# Mutating a nanobody against a Streptomyces DUF2188 protein

The target is a DUF2188 domain-containing protein from Streptomyces, or possibly one domain of it. Its binding site combines helices with loops, including the chain's C-terminal stretch.

Target sequence: MSRLPDPPAPALTWEPEVLDAARATPAPLYAVALPDTAGHGWNISLLDGSGEVRDAFTATDLEEADRELQQRGYLSMAAAMGRDWERLTPNRHESRYGTPVFRDPGEPL

Starting nanobody: QVQLQESGGGLVQPGGSLRLSCAASGFTDSNYYMYWVRQAPEKGLEWVSVIRLKTNEVYYADSVKGRFTVSRDNAKNTLYLQMNSLKPEDAAQYYCAKISRYRGHLYADVRGQGTQVTVSS

Predicted structure:
């Protein structure tokens, strides 16, 4: 019986700040928000602890991202605590935001 | 109706220890996580720890790792936060809270009134 092929190295080549946050997350998932190329919206990726993308969507702002997370059966730590997502790149111009994300694995949607 | 009651706060010297308790009216199928948060004057809410109730997996904020420990007593429906090597920066009102499912969505639901931890020499 052959093994499944190893997943490719993270093809997204996540920045060190993003990978560090995803690895340190106190939750099953970590959401990261990157601005789209037009600069008016966000690409949201849900990472597991290995950096694999488990879900993804777009949103116009992070409040909409939190609403969409909830519709998908998640809850961000930012929403749970009534706080903003964390800026992951405080020493760089590039805007990256993140938050730990809880999910309910095995429960119906 | 689910209720949470925090207790165990007090005044302690730096380096001291306290154990906080969070008594729940029970754990149900709808409770997925419980967490500890704290709020100091002039600061926002800070996450401290979370426990996933189905697995007893516990996660800690970096600022408390190695000093704080979460545990449960299922017979008493109580969550504990053991705080060791306390620092002045740990002084805050501490709350426990739960994440539950309602109508197919997860949300942070109930928290108690909190218990005060004061650290001073």
């Amino acid at each position: 019986m052959s093994r499944l092929p190893d997943p490719p190295a993270p093809a997204l080549t996540w920045e060190p700040e993003v990978l560090d946050a995803a690895r340190a997350t106190p939750a099953p998932l970590y959401a990261v928000a990157l601005p789209d190329t037009a600069g008016h919206g966000w690409n949201i990726s849900l990472l597991d602890g290995s950096g694999e993308v488990r879900d993804a969507f777009t949103a116009t702002d992070l409040e909409e991202a939190d609403r969409e997370l909830q519709q998908r059966g998640y809850l961000s730590m930012a929403a749970a605590m009534g706080r903003d997502w964390e800026r992951l790149t405080p020493n760089r111009h590039e805007s990256r935001y993140g938050t730990p994300v809880f999910r309910d694995p095995g429960e119906p949607l | 109706q689910v209720q949470l009651q925090e207790s165990g706060g007090g005044l302690v010297q730096p380096g001291g220890s306290l154990r906080l308790s969070c008594a729940a009216s029970g754990f149900t199928d709808s409770n997925y996580y419980m967490y500890w948060v704290r709020q100091a004057p002039e600061k926002g809410l800070e996450w401290v720890s979370v426990i996933r109730l189905k697995t007893n997996e516990v996660y800690y904020a970096d600022s408390v790792k190695g000093r704080f420990t979460v545990s449960r007593d299922n017979a008493k429906n109580t969550l504990y936060l053991q705080m060791n090597s306390l620092k002045p920066e740990d002084a805050a009102q501490y709350y426990c809270a739960k994440i539950s499912r309602y109508r197919g969505h997860l949300y942070a639901d109930v928290r108690g009134q909190g218990t005060q931890v004061t650290v001073s020499s």

All structures and outcomes here are computed predictions rather than measurements. Residues are numbered sequentially along each chain, without an antibody scheme. Mutations are always in the binder, and each mutant is built on and compared with the template, the best design so far.

## I99F + H105Q + Y107L

These CDR3 mutations give a worse predicted binder. In the template, I99 rests against target L75 and F102, while H105 hydrogen-bonds to the target's Q70 backbone. The mutant cannot be placed reliably, so its contacts are unknown.

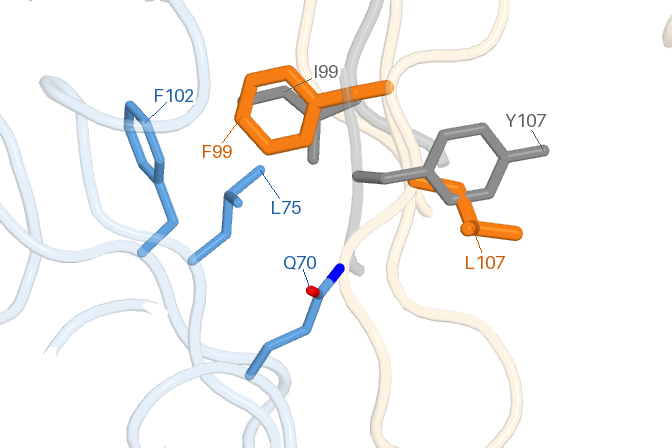
I99F and Y107L near target Q70, L75 and F102, with old side chains gray, new ones orange and target residues blue. Only one of the repeated predictions is pictured each time, with dashes for its possible hydrogen bonds; the text counts only contacts that most of the models share.

## R101D + Y107M + A108K

If the binder acquires these mutations, the complex is predicted to be less stable. Binder R101 forms a salt bridge with target D104. Aspartate might repel that partner, though no dependable structure confirms this.

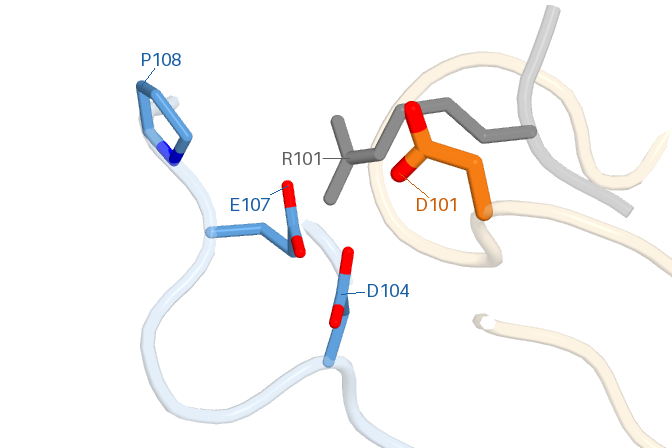
R101D beside target D104, E107 and P108.

## Y32F + L106F + Y107R

With this trio in place, predicted binding stays about level, and the template is kept. CDR1 position 32 loses target E107. Binder L106 meets target Y74, R103 and D104, whereas F106 meets L75 and D104, perhaps an even trade.

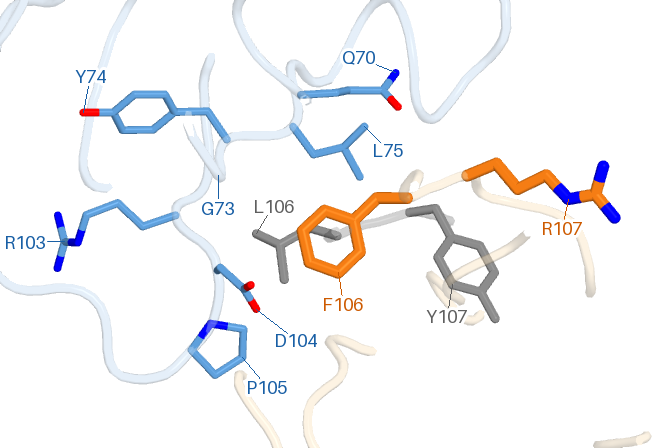
L106F and Y107R near target Y74, L75 and D104.

## M34Y + H105R + L106I

Consider this combination, which is expected to worsen binding. Binder M34 has no steady contact, but H105 and the L106 backbone both hydrogen-bond to target Q70. Those bonds may be disturbed, although the mutant's placement is uncertain.

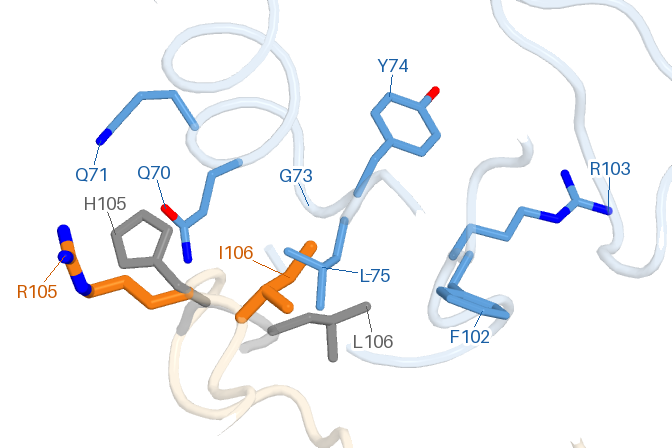
L106I and H105R near target Q70, Q71 and Y74.

## Y32R + R101N + L106I

When you put these mutations into the binder, predicted affinity falls. No convincing pose emerges, but neutral asparagine cannot reproduce R101's salt bridge to target D104, which may contribute.

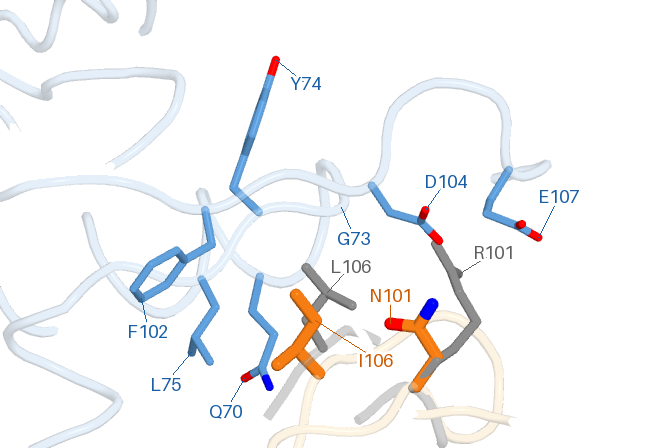
L106I and R101N near target Y74, D104 and E107.

## Y32H + R101K + L106W

This set gives essentially no change in predicted binding and is not carried forward. Binder K101 keeps the positive charge, pairing with target D104 and E107. The broad W106 ring covers target Y74, L75 and F102 through D104, and hydrogen-bonds to the G73 backbone. Position 32 loses target E107, possibly offsetting these gains.

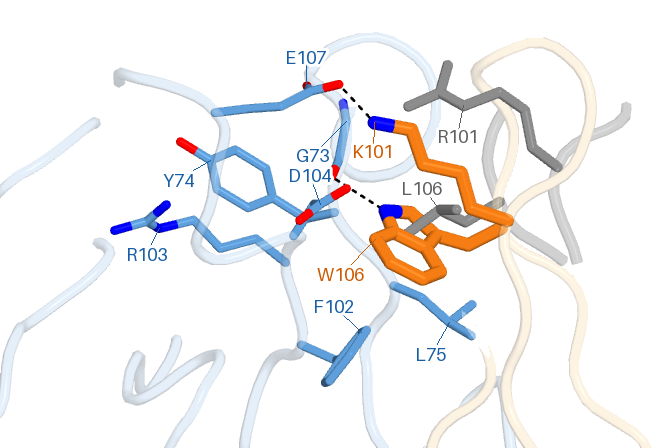
L106W and R101K with target G73, F102, D104 and E107.

## K54Y + H105S + A108F

Assuming the binder takes on these changes, the modelled complex is less stable, and its geometry is unclear. Serine may be too short to reach target Q70 as H105 does, and phenylalanine may crowd target A80, where A108 sits.

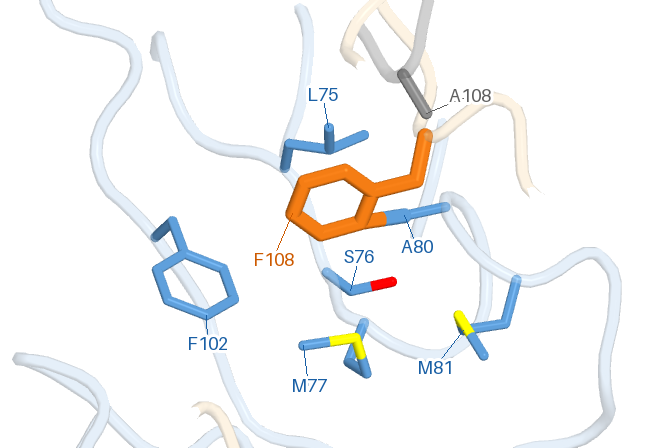
A108F near target M77, A80 and M81.

## R101Y + L106S + Y107S

With these CDR3 mutations in place, predicted binding falls. They remove the charge facing target D104 and the leucine lying against target Y74. Either loss could matter, but no reliable pose distinguishes them.

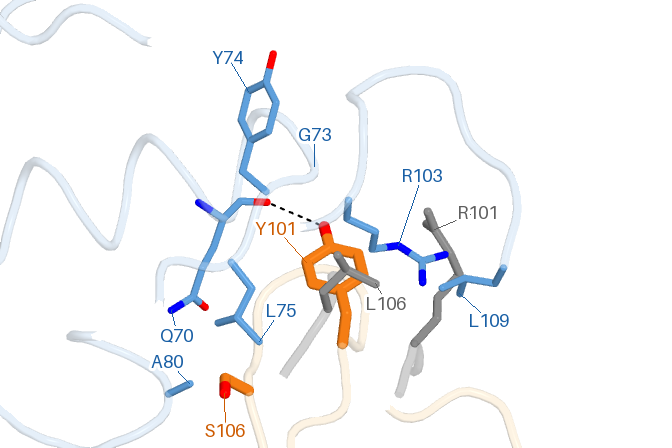
R101Y and L106S near target Q70, Y74 and R103.

## Y33F + H105Y + L106T

Consider this trio, which weakens modelled binding. In the template, Y33 touches target F102, while H105 and L106 hold target Q70. What replaces these contacts remains unresolved.

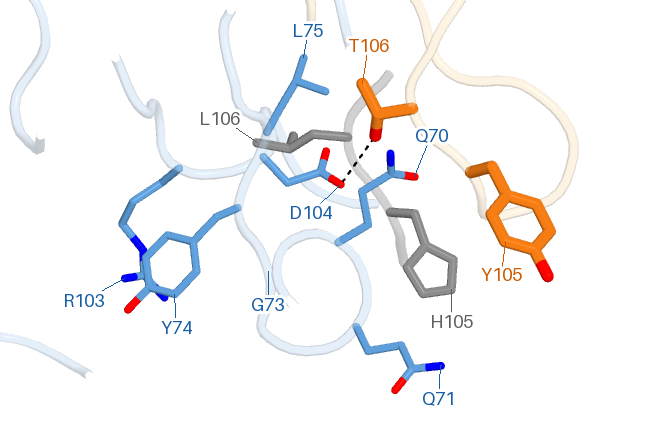
L106T and H105Y near target Q70, Q71 and Y74.

## Y32F + L106I + Y107R

When you introduce these mutations, computed affinity drops, and the pose becomes unreliable. Only position 106 differs from the roughly neutral Y32F + L106F + Y107R, so isoleucine fares worse than phenylalanine in this background. Its branch close to the backbone may fit poorly beside target L75 and D104.

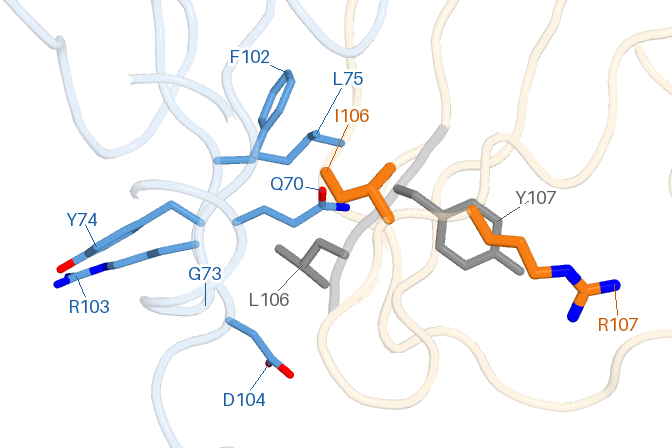
L106I and Y107R near target Y74, L75 and D104.

## Y32K + H105R + A108V

These mutations make a worse predicted binder. The original residues touch target E107, Q70 and A80, respectively. Valine may be too bulky beside A80, but without a trustworthy structure the cause stays open.

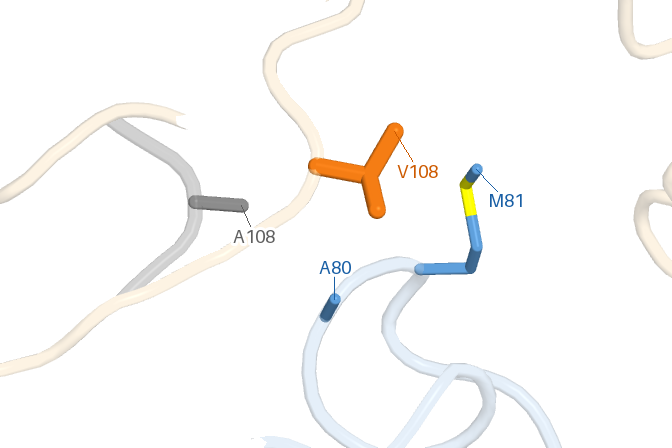
A108V beside target A80 and M81.

## E57T + V58K + Y59K

Once the binder acquires these CDR2 mutations, the complex is predicted to be more stable, and this mutant becomes the template. None of the three original residues contacts the target steadily. Now T57 and K59 lie against the target's terminal L109, as do binder Y33 and V50, while K58 makes no lasting contact. The binder's G44 backbone also gains a hydrogen bond to target E86.

Threonine's methyl group and lysine's long carbon chain can both cradle a leucine. The added net positive charge may also suit the target's acidic tail, though no single mutation can be credited.

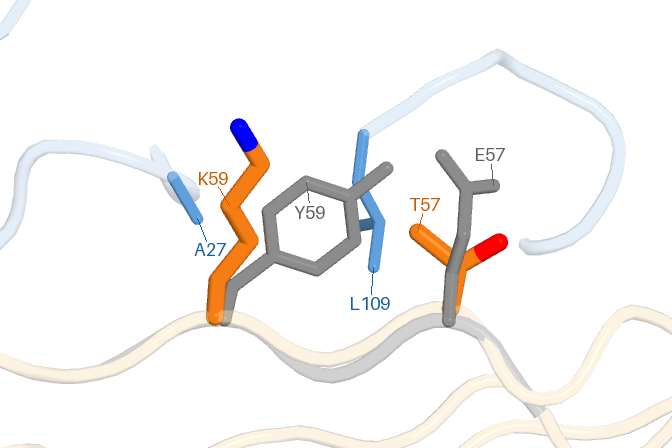
Y59K and E57T with target A27 and L109.

## V50I + K59L + H105N

With these changes in place, predicted binding falls. The binder shifts, and its positions 33, 50, 57 and 59 all lose target L109. L59 only grazes target P26 through P28, and N105 touches target Q70 without histidine's hydrogen bond. Losing the cluster around L109 is a plausible cause.

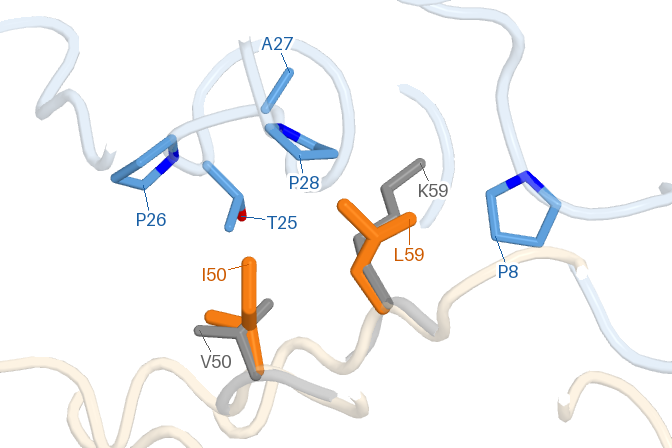
K59L and V50I near target P26, A27 and P28.

## V50F + G104H + L106A

Consider this set, which is expected to worsen binding greatly. Phenylalanine may crowd target L109, which V50 touches, and histidine replaces a flexible glycine near target G73. Alanine also trims the widely contacting L106. No secure pose tests these ideas.

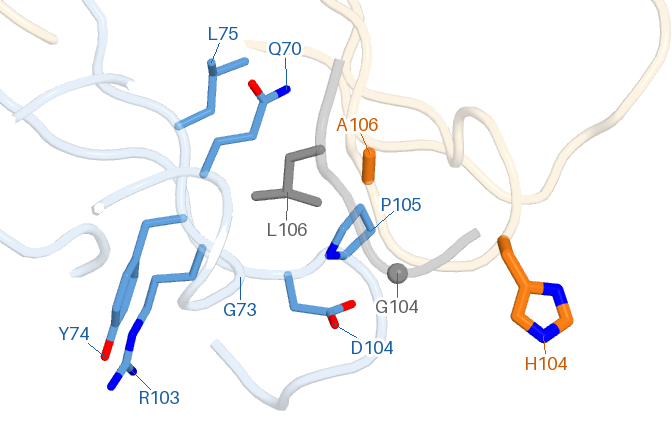
L106A and G104H near target G73, Y74 and D104.

## S100F + G104L + L106Q

When you put these into CDR3, predicted affinity falls sharply, leaving no dependable pose. Binder S100 has no steady contact, while G104 and L106 lie by target G73. Glycine is again replaced, suggesting that the loop may need its small size or flexibility.

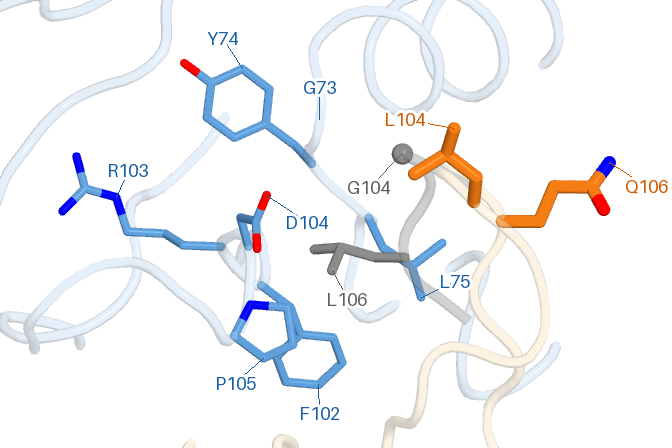
L106Q and G104L near target G73, L75 and P105.

## Y33G + Y35E + A108R

This combination gives a far worse predicted binder. In the template, Y33 meets target P105 and L109, Y35 meets target F102, and A108 meets target A80. The new contacts are uncertain, but placing charges against such nonpolar residues is probably costly.

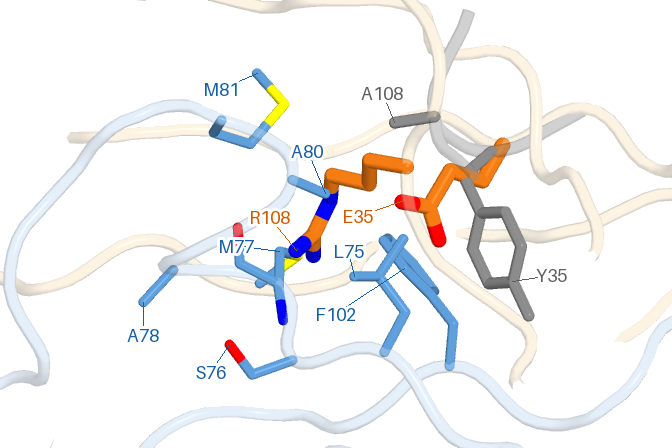
A108R and Y35E near target M77, A80 and F102.

## Y33L + Y35D + A108R

If the binder acquires this set, the modelled complex is much less stable, with no settled arrangement. Keeping a hydrophobic side chain at position 33 brings no rescue. Suspicion falls on the charges near target F102 and A80, though their effects cannot be separated.

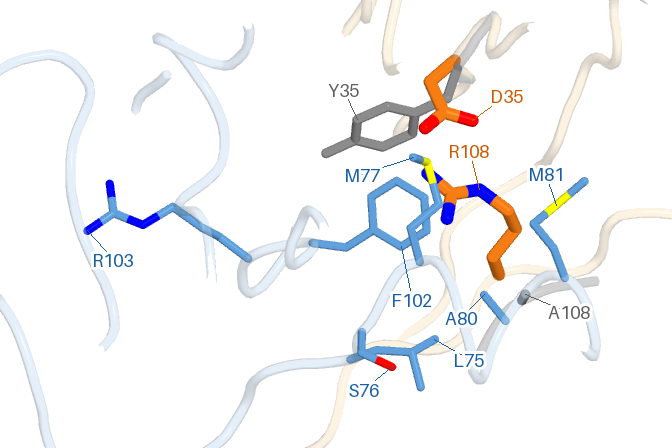
A108R and Y35D near target A80, M81 and F102.

## Y33N + S100Y + L106N

With these mutations in place, predicted binding rises greatly, and the mutant becomes the template. Local contacts do not explain the gain. N33 still touches target P105 but loses tyrosine's hydrogen bond to it and the contact with target L109. Y100 merely brushes target P105, and N106 only skims the patch that leucine covers.

Elsewhere, binder Y35 gains contact with target M77 and a hydrogen bond to the target's R103 backbone, while binder R52 bonds to the backbone of target E107. Binder G44 loses its bond to target E86, H105 its packing against target Q70, and A108 its contact with target A80. The mutations may together let the interface settle more favorably along the target's tail.

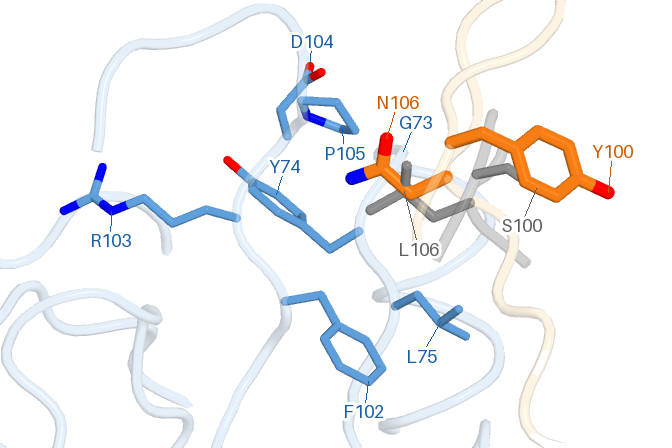
L106N and S100Y near target L75, F102 and P105.

## The resulting design and its interface

The best design carries Y33N + E57T + V58K + Y59K + S100Y + L106N. It is predicted to bind far better than the start, with moderate confidence in its interface.

Final sequence: QVQLQESGGGLVQPGGSLRLSCAASGFTDSNYNMYWVRQAPEKGLEWVSVIRLKTNTKKYADSVKGRFTVSRDNAKNTLYLQMNSLKPEDAAQYYCAKIYRYRGHNYADVRGQGTQVTVSS

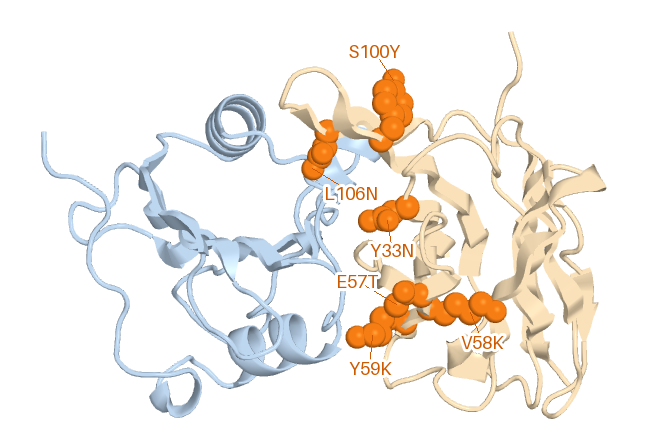
The whole complex, with the target pale blue, the binder pale orange and mutated side chains as orange spheres.

The predictions favor a nonpolar binder face over target M77, M81 and F102, supplied by Y35, V37, L45, Y95, A97, I99 and V110, with aromatic W47 covering target T25 through P28. They also favor enclosing target L109 with the carbon portions of V50, R52, T57 and K59.

Polar contacts complete this surface. Binder Y35, R52 and H105 hydrogen-bond to the target backbone, Q39 and Y95 bond to target R83, and a positive side chain at 101 pairs with target D104. Asparagines at 33 and 106 with tyrosine at 100 are favored as a set.

Although the evidence comes from combined mutations, the predictions argue against acidic residues at binder position 35, larger ones at 50 or 108, replacing G104 or H105, removing the positive charge at 101, and placing isoleucine at 106.